Side-chain substitutions in a minibinder against cytidine deaminase

The target is cytidine deaminase from the Terrabacteria group.

Target sequence: MTNLEHALLARKRAYAPYSKFLVGASIELKDGTHIYGANIENGSYGLSNCAERSALFSLLSQGYNKEDIISITIVGDTKNPISPCGACRQVMYELVPKNAKIYLSNLNGETKELTTSELLPYGFDLDEDSL

Starting binder sequence: GLEQLTLRQVHEKFRDLAYAIMVEIYRDQDYDEAERVLNEFNDFRRQVAENLSGAYVQFELAEAYPFSADAEFDIDMLRHQ

Structure prediction before any mutation:
């Protein structure tokens, strides 16, 4: 299965009763494992969780090593390739390795490939040596 | 008036406006419409703050603040990509 096919399967798991906007994410690991996430909405909007954060939090909570991430693919039904919100860009900036690829796709076959630095060029860092 | 709104109705209106803004920003990528709905959201938040009180109302106002700031930031960021 392609990375996009994995992300499309993940998108089917979305809980989006308030917007009906379904987003899926799939994290590809070095060993061929894929970790899925989908957006999970909440009646209190601030408690909503995006697909990419759902996947990343699940990966770490299941005990996988973030350094094993080689790519993350995100897909939604958007005019242009999907564009993560600022909060999700910051989370990806911290958790996705700098050499990993981020694929942003829509349902129309359009895909944008970039890195975390390209997604958030001036992302917040707490001094990498002190973490 | 706003004094006749139940706490549920206040919550549901914040929720519905927030998701409408999110759809305009991320699904439709229509930043002018997103800004218009954000202005409606902020007007409602002001009306609630000026006319309603109580612990749950203050909780809803606190929840609306991070969303409004996040939405404003994202509209500006994405419009200028």
């Amino acid at each position: 299965m392609t990375n996009l096919e994995h992300a499309l399967l993940a998108r089917k798991r979305a809980y989006a009763p308030y917007s009906k906007f379904l987003v899926g994410a799939s994290i590809e690991l070095k060993d061929g494992t894929h970790i899925y996430g989908a957006n999970i909405e909440n009646g209190s909007y601030g408690l909503s969780n995006c697909a990419e954060r759902s996947a990343l939090f699940s990966l770490l909570s299941q005990g996988y090593n973030k350094e094993d991430i080689i790519s993350i693919t995100i897909v939604g039904d958007t005019k242009n390739p999907i564009s993560p919100c600022g909060a999700c860009r910051q989370v990806m900036y911290e958790l996705v390795p700098k050499n990993a690829k981020i694929y942003l796709s829509n349902l129309n076959g359009e895909t944008k490939e970039l890195t975390t630095s390209e997604l958030l060029p001036y992302g917040f860092d707490l001094d990498e040596d002190s973490l | 008036g706003l004094e006749q709104l139940t706490l549920r109705q206040v919550h549901e209106k914040f929720r519905d406006l927030a998701y409408a803004i999110m759809v305009e920003i991320y699904r439709d990528q229509d930043y002018d419409e997103a800004e218009r709905v954000l202005n409606e959201f902020n007007d409602f938040r002001r009306q609630v703050a000026e006319n309603l009180s109580g612990a749950y109302v203050q909780f809803e106002l606190a929840e609306a603040y991070p969303f409004s700031a996040d939405a404003e930031f994202d509209i500006d960021m994405l419009r200028h990509q």

All structures here are computed, so every effect on binding is a prediction rather than a measurement.

1. The binder substitutions Y26L and Q29L together send computed binding sharply down. In the starting design, Tyr26 on helix 1 rests against target Cys85, and Gln29 in the following loop hydrogen-bonds to both the side chain and backbone of target Asn80. The variant cannot be placed reliably on the target. Leucine offers neither a ring nor a polar group, and either loss could matter. The start remains the running best.

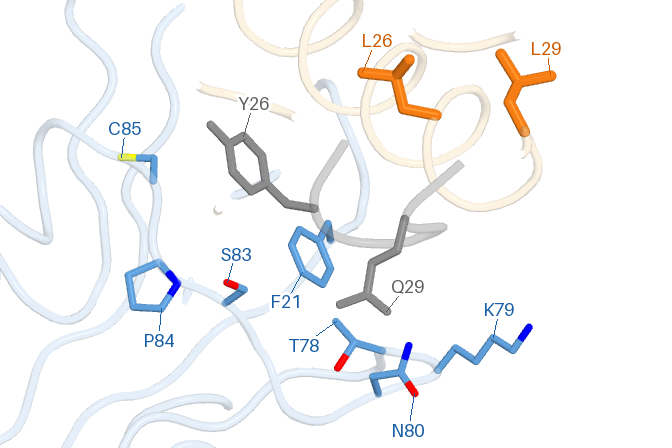
Y26L and Q29L overlaid on the earlier pose near target Asn80 and Cys85, with old side chains gray, new ones orange and target residues blue. Dashes in these pictures mark polar contacts in a single prediction; the text goes by what most predictions agree on, which may be fewer bonds.

2. With M77I and L78F on helix 3, the binder underperforms in silico. Met77 lies against target Arg89 and Leu78 grazes target Ser83 and Arg89, whereas neither replacement holds a lasting contact. Binder Asp74 also loses target Cys85 and Gly86. New contacts from binder Ala64 and Tyr65 to target Gly46 and Tyr45 apparently do not compensate, and the pair is dropped.

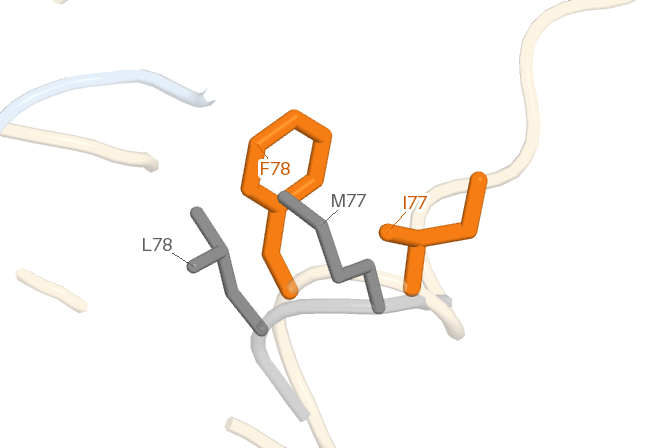
M77I and L78F, with the old binder overlaid on the new pose and no target residue close enough to draw.

3. R15G is expected to reduce affinity greatly. Arg15, on binder helix 1, lies against target Tyr18 and Gly43, and without it the model finds no convincing bound arrangement. Glycine removes the side chain and tends to destabilize helices, so both packing and helix shape may suffer. Arg15 stays.

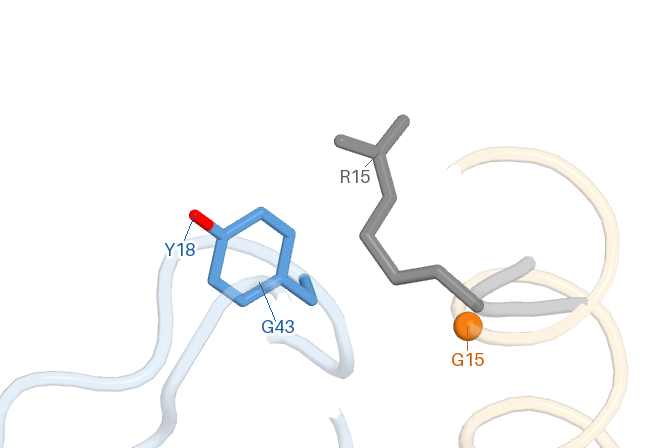
R15G beside target Tyr18 and Gly43.

4. Computed binding goes down with Q29F and E63L. Binder Phe29 leans on target Thr78 and Asn80 but lacks the glutamine's hydrogen bonds to Asn80. On helix 3, Glu63 brushes target Ser44 and Gly46, while Leu63 has no consistent partner. Trading polar groups for hydrophobic ones seems a poor fit for these sites, although the two effects cannot be separated. Neither is kept.

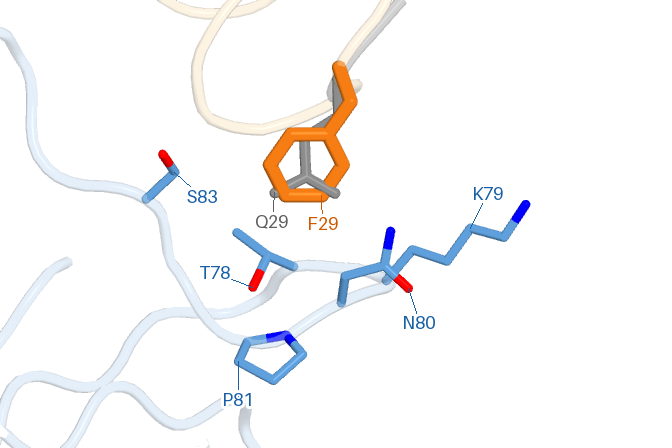
Q29F near target Thr78, Lys79 and Asn80.

5. Y19E underperforms in silico by a wide margin. Tyr19 on binder helix 1 fits among target Tyr18, Glu41 and Tyr45, and hydrogen-bonds to the target's Ser48 and Asn42 backbone. The glutamate variant has no dependable placement. It gives up the ring and would put a negative charge near target Glu41, both plausible reasons for the drop. The running best keeps Tyr19.

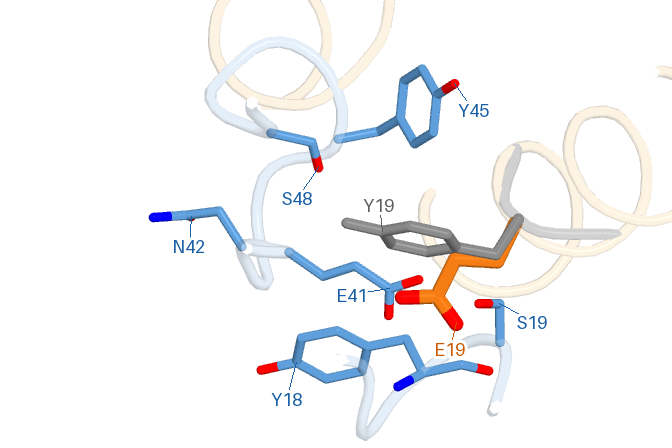
Y19E overlaid on the earlier pose, among target Tyr18, Glu41, Asn42, Tyr45 and Ser48.

6. Pairing E63H with L78F is expected to reduce affinity. Binder His63 turns a marginal contact into a backbone-to-backbone hydrogen bond with target Gly46, and binder Pro66 reaches target Tyr45. Farther along helix 3, however, Phe78 finds no stable partner, Asp74 leaves target Cys85 and Gly86, and Met77 leaves target Arg89. The resemblance to step 2 casts suspicion on the shared L78F, and the pair is set aside.

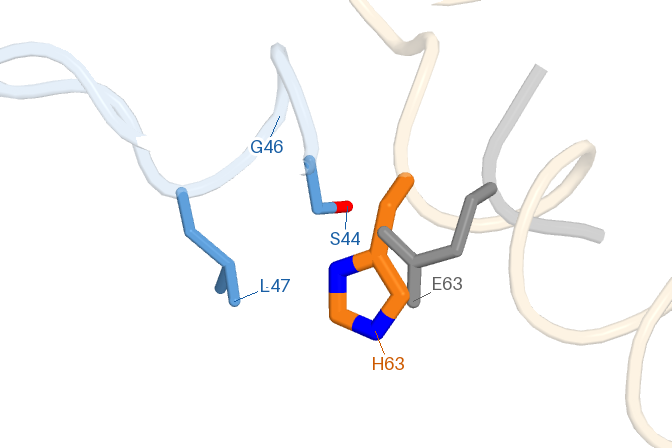
E63H beside target Ser44, Gly46 and Leu47.

7. H11R and R15N, both on helix 1, leave computed binding about the same. His11 hydrogen-bonds to the backbone of target Gly43 and touches target Ser44, while Arg11 maintains neither contact. Asn15 gives up the arginine's packing but hydrogen-bonds to the backbones of target Gly43 and Tyr45 and sits against that tyrosine. Its short amide may make up for what is lost. With no gain, the running best is unchanged.

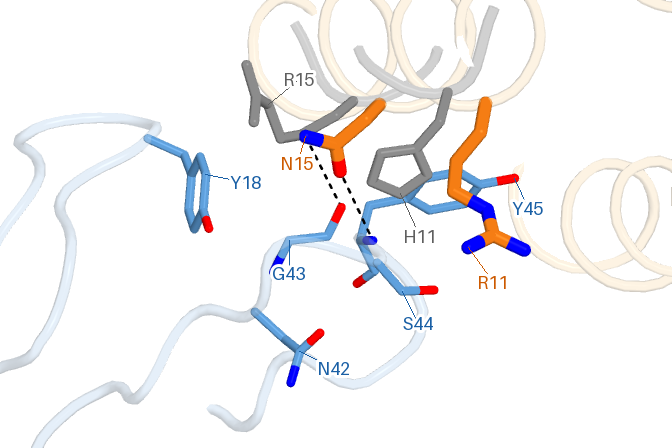
R15N and H11R near target Tyr18, Gly43, Ser44 and Tyr45.

8. R27P makes computed binding go down steeply. Arg27, near the end of binder helix 1, lies against target Phe21, and the proline variant yields no trustworthy complex. Proline has little reach and lacks the backbone NH used in helical hydrogen bonds, so it may both lose this contact and distort the helix end. It is not carried forward.

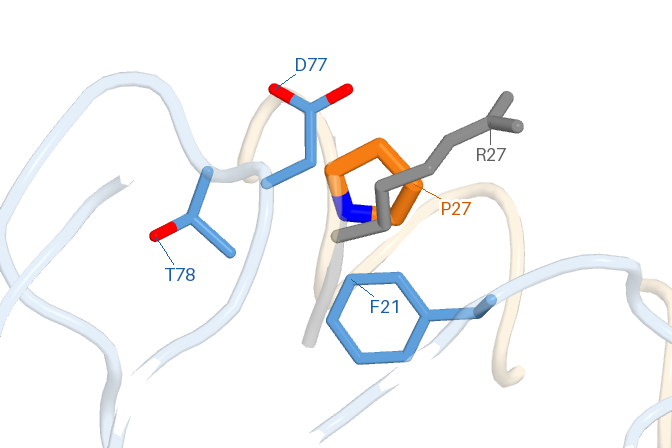
R27P near target Phe21, Asp77 and Thr78.

9. On its own, L78Y underperforms in silico. Where binder Leu78 only skims the target, Tyr78 contacts target Cys85 and hydrogen-bonds to the Gly86 backbone. Binder Asp74 loses those very contacts, and binder Met77 loses target Arg89, though binder Glu63 gains a hydrogen bond to target Ser44. Together with steps 2 and 6, this suggests that a ring at position 78 displaces more useful neighbors. Leu78 is retained.

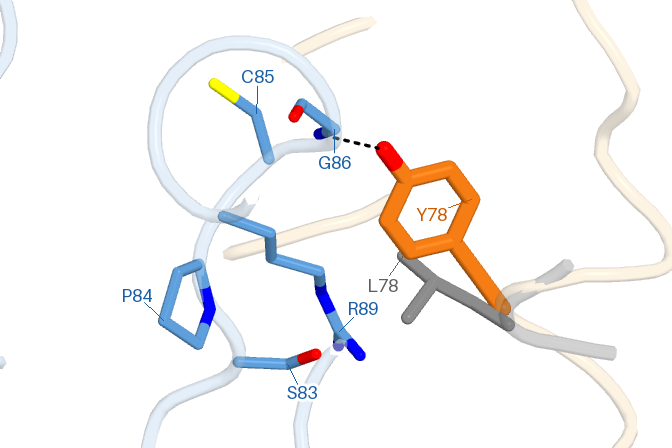
L78Y beside target Ser83, Cys85, Gly86 and Arg89.

10. The combination of R27F and L78V performs on a par with the running best in silico. Binder Phe27 preserves the contact with target Phe21 and adds target Asp77, while binder Val78 remains peripheral, just reaching target Ser83. Target Tyr45 gains binder Phe14, Arg15 and Phe41 as partners but loses Met22, and binder His11 slips off target Ser44. A ring seems able to stand in for the arginine's long chain at position 27, but neither substitution is adopted.

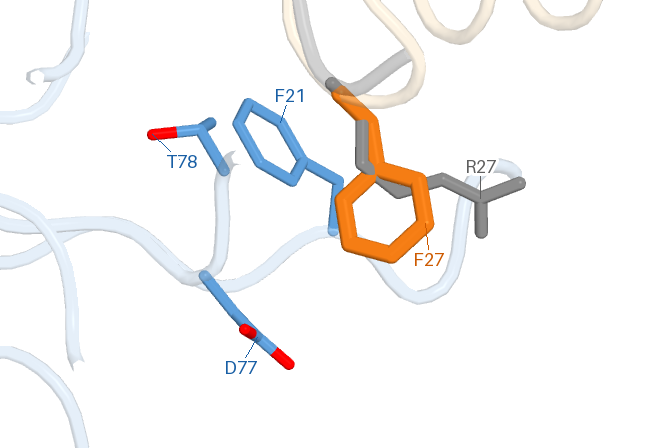
R27F near target Phe21, Asp77 and Thr78.

11. H11S with R15V is expected to reduce affinity severely. The contacts of binder His11 and Arg15 with target Tyr18, Gly43 and Ser44 give way to a complex too uncertain to interpret. Step 7 changes the same positions at no computed cost, but there the asparagine side chain can bond to target backbone. Valine's cannot, and its branching suits helices poorly, though the short Ser11 may contribute too. The pair is discarded.

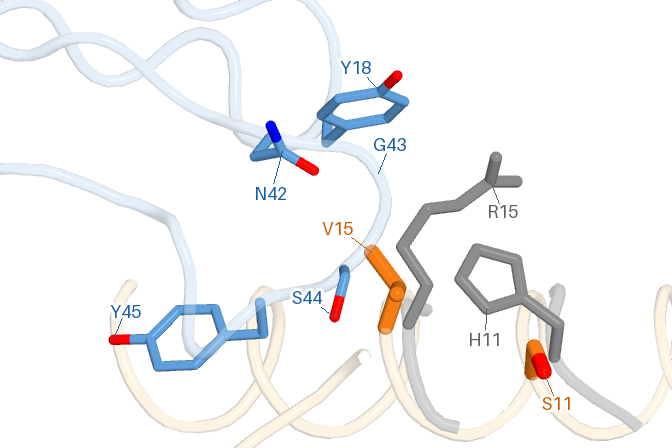
R15V and H11S overlaid on the earlier pose near target Tyr18, Gly43 and Ser44.

12. Under Y19R and F67W, computed binding goes far down. Binder Tyr19 and Phe67, from helices 1 and 3, both contact target Tyr45, and the variant has no well-defined binding mode. Glutamate and arginine at position 19 both accompany large losses, suggesting that the site needs tyrosine's shape and hydroxyl more than either charge. The bulkier Trp67 could add to the damage, and neither is kept.

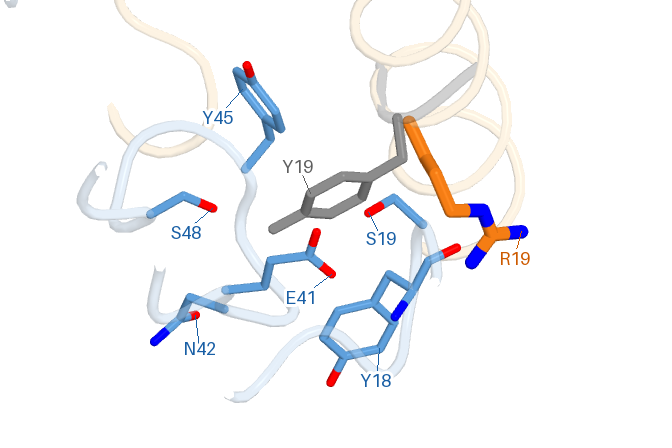
Y19R overlaid on the earlier pose, among target Tyr18, Glu41, Tyr45 and Ser48.

13. L2V outperforms the start in silico and becomes the running best. Position 2 lies in the binder's N-terminal loop, where neither leucine nor valine has a persistent target contact. Elsewhere, binder Glu63 gains hydrogen bonds to target Ser44 and the Gly46 backbone, binder Met77 reaches target Gly86, and binder His11 loses its packing with target Ser44. The contacts do not explain how a substitution outside the interface produces these shifts.

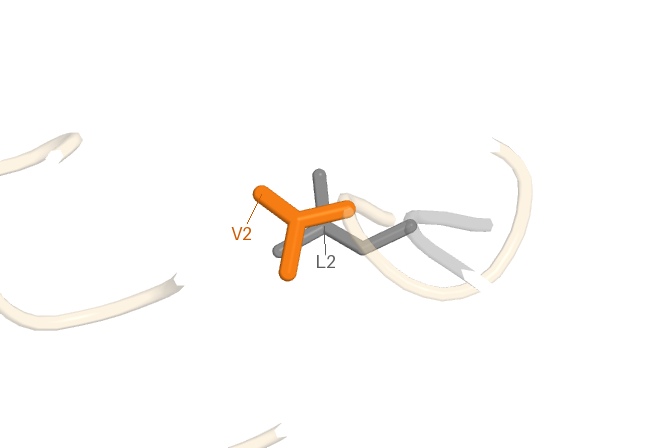
L2V, with no target residue close enough to draw.

14. Adding F67L is expected to leave affinity roughly unchanged. On binder helix 3, Leu67 sits against target Tyr45 as Phe67 does, so a hydrophobic side chain may suffice here without being aromatic. Binder His11 and Glu63 lose their hydrogen bonds to the backbones of target Gly43 and Gly46, respectively, with little net effect. The running best keeps Phe67.

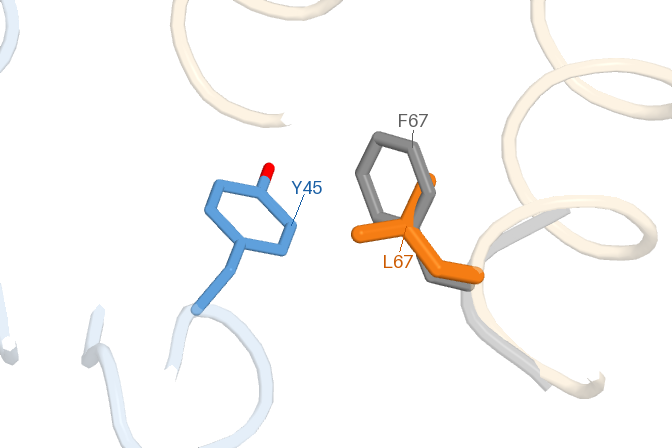
F67L beside target Tyr45.

15. A variant carrying E63S and D74W on helix 3 underperforms in silico. In the running best, Glu63 hydrogen-bonds to target Ser44 and the backbones of Tyr45 and Gly46, whereas the shorter serine scarcely reaches Tyr45. Trp74 exchanges the aspartate's hydrogen bond to the target Gly86 backbone for packing against target Gly86, Arg89 and Leu120. Binder Met77 loses its contacts with the first two, and binder Gln29 loses its bond to the target Asn80 backbone. Added packing appears not to repay the lost interactions, and both substitutions are dropped.

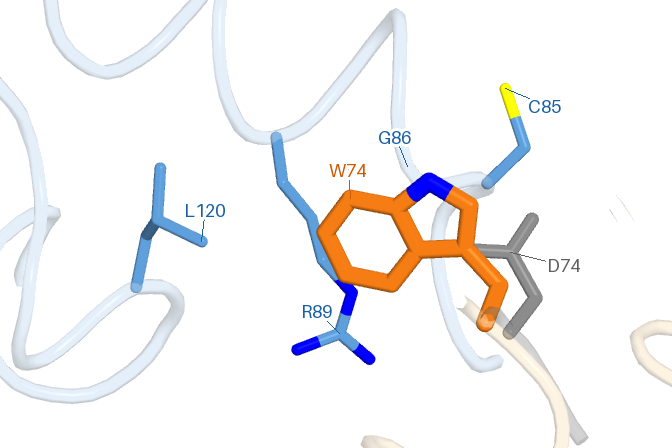
D74W among target Cys85, Gly86, Arg89 and Leu120.

16. Q29Y and D76V together are expected to reduce affinity. While binder Gln29 engages only target Asn80, Tyr29 spreads over target Thr78, Lys79 and Asn80, hydrogen-bonding to Thr78 and the backbones of Asn80 and Pro81. Position 76 on binder helix 3 has no regular target partner before or after. The contacts do not account for the loss, a reminder that a broader footprint need not be a better one. The running best stands.

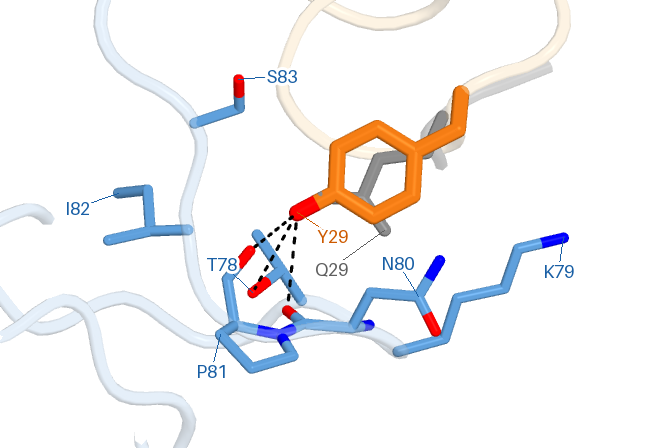
Q29Y beside target Thr78, Lys79, Asn80 and Pro81.

17. Computed binding goes up with Y26F and D76V, and both join L2V in the running best. Binder Phe26 rests on target Cys85 just as the tyrosine does, so the hydroxyl seems dispensable. Val76 again makes no sustained target contact, while nearby binder Phe73 gains one with target Gly86. A less polar ring may suit the cysteine, and D76V also appears in the unfavorable step 16, but neither substitution is tested alone, so the gain belongs to the pair.

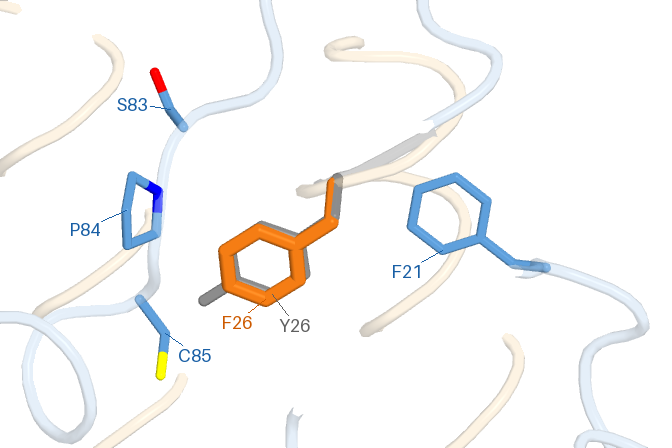
Y26F near target Phe21, Ser83, Pro84 and Cys85.

18. M22K and F59R are expected to enhance affinity, and both are carried into the running best. Met22 on binder helix 1 by now only brushes target Tyr45, and Lys22 makes similarly faint contact with target Tyr45 and Ser48. On helix 3, neither Phe59 nor Arg59 engages the target consistently. Both substitutions replace a hydrophobic group with a positive charge on an acidic binder, which might improve its surface or charge balance, but direct contacts offer no explanation.

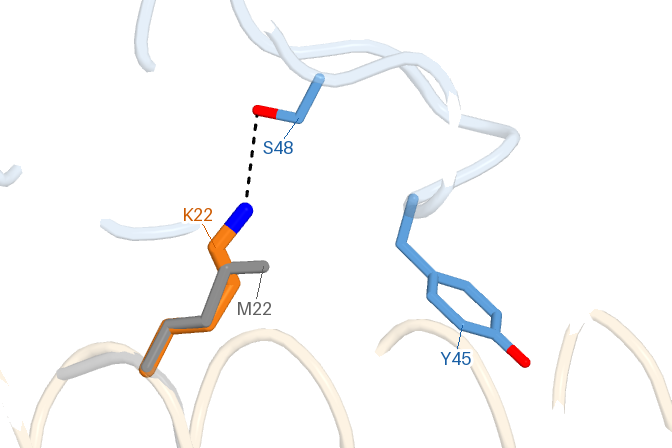
M22K near target Tyr45 and Ser48.

19. With F14V and F26W on helix 1, the binder underperforms heavily in silico. Val14 still touches target Tyr45, as Phe14 does, and Trp26 extends beyond target Cys85 to Phe21, Ser83 and Pro84. These contacts alone do not explain so large a loss. The indole may crowd its site, or the smaller, branched valine may support the helix less well. Neither substitution is adopted.

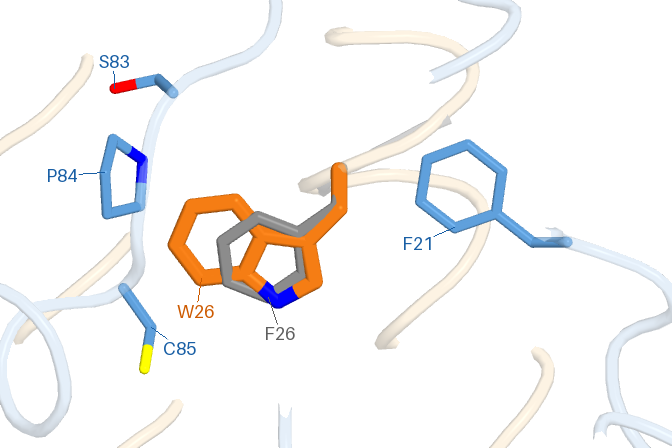
F26W near target Phe21, Ser83, Pro84 and Cys85.

The overall best is the design from step 18, which carries L2V, M22K, Y26F, F59R and D76V and far outperforms the start in silico.

Its sequence is: GVEQLTLRQVHEKFRDLAYAIKVEIFRDQDYDEAERVLNEFNDFRRQVAENLSGAYVQRELAEAYPFSADAEFDIVMLRHQ

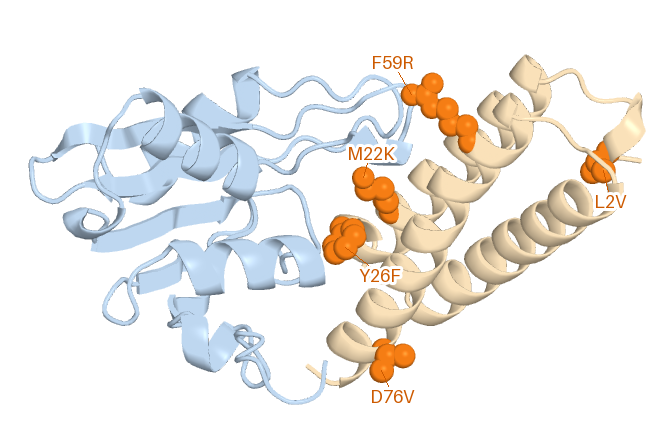
The whole final complex, with the target pale blue, the binder pale orange and side chains that differ from the start shown as orange spheres.

Against this target, the predictions favor a binder that surrounds target Tyr45 with nonpolar surface, here from binder Phe14, Ala18, Tyr19, Phe41 and Phe67, with leucine also accepted at 67. Binder Tyr19 appears central because it combines ring packing with a hydrogen bond to the target Asn42 backbone. Also on helix 1, position 15 favors arginine against target Tyr18 and Gly43, supported by His11, although Asn15 paired with Arg11 does about as well. Position 26 favors a phenyl ring on target Cys85, and position 27 a side chain that can cover target Phe21, either arginine or phenylalanine.

Around this core, the predictions favor polar side chains that reach target backbone: binder Gln29 at target Asn80, binder Glu63 at target Ser44 through Gly46, and binder Asp74 at target Gly86. Binder Met77 adds flexible packing across target Cys85, Gly86 and Arg89, with a modest aliphatic residue beside it at 78. The binder's Val2, Lys22, Arg59 and Val76 accompany better computed binding despite little or no direct contact.

The predictions disfavor glycine at binder position 15, a charged residue at 19, proline at 27 and an aromatic ring at 78. On the weaker evidence of paired substitutions, they also disfavor valine at 14 or 15, leucine or tryptophan at 26, isoleucine at 77, and the tested replacements of the hydrogen-bonding residues at 29, 63 and 74, even where the new side chain touches more of the target.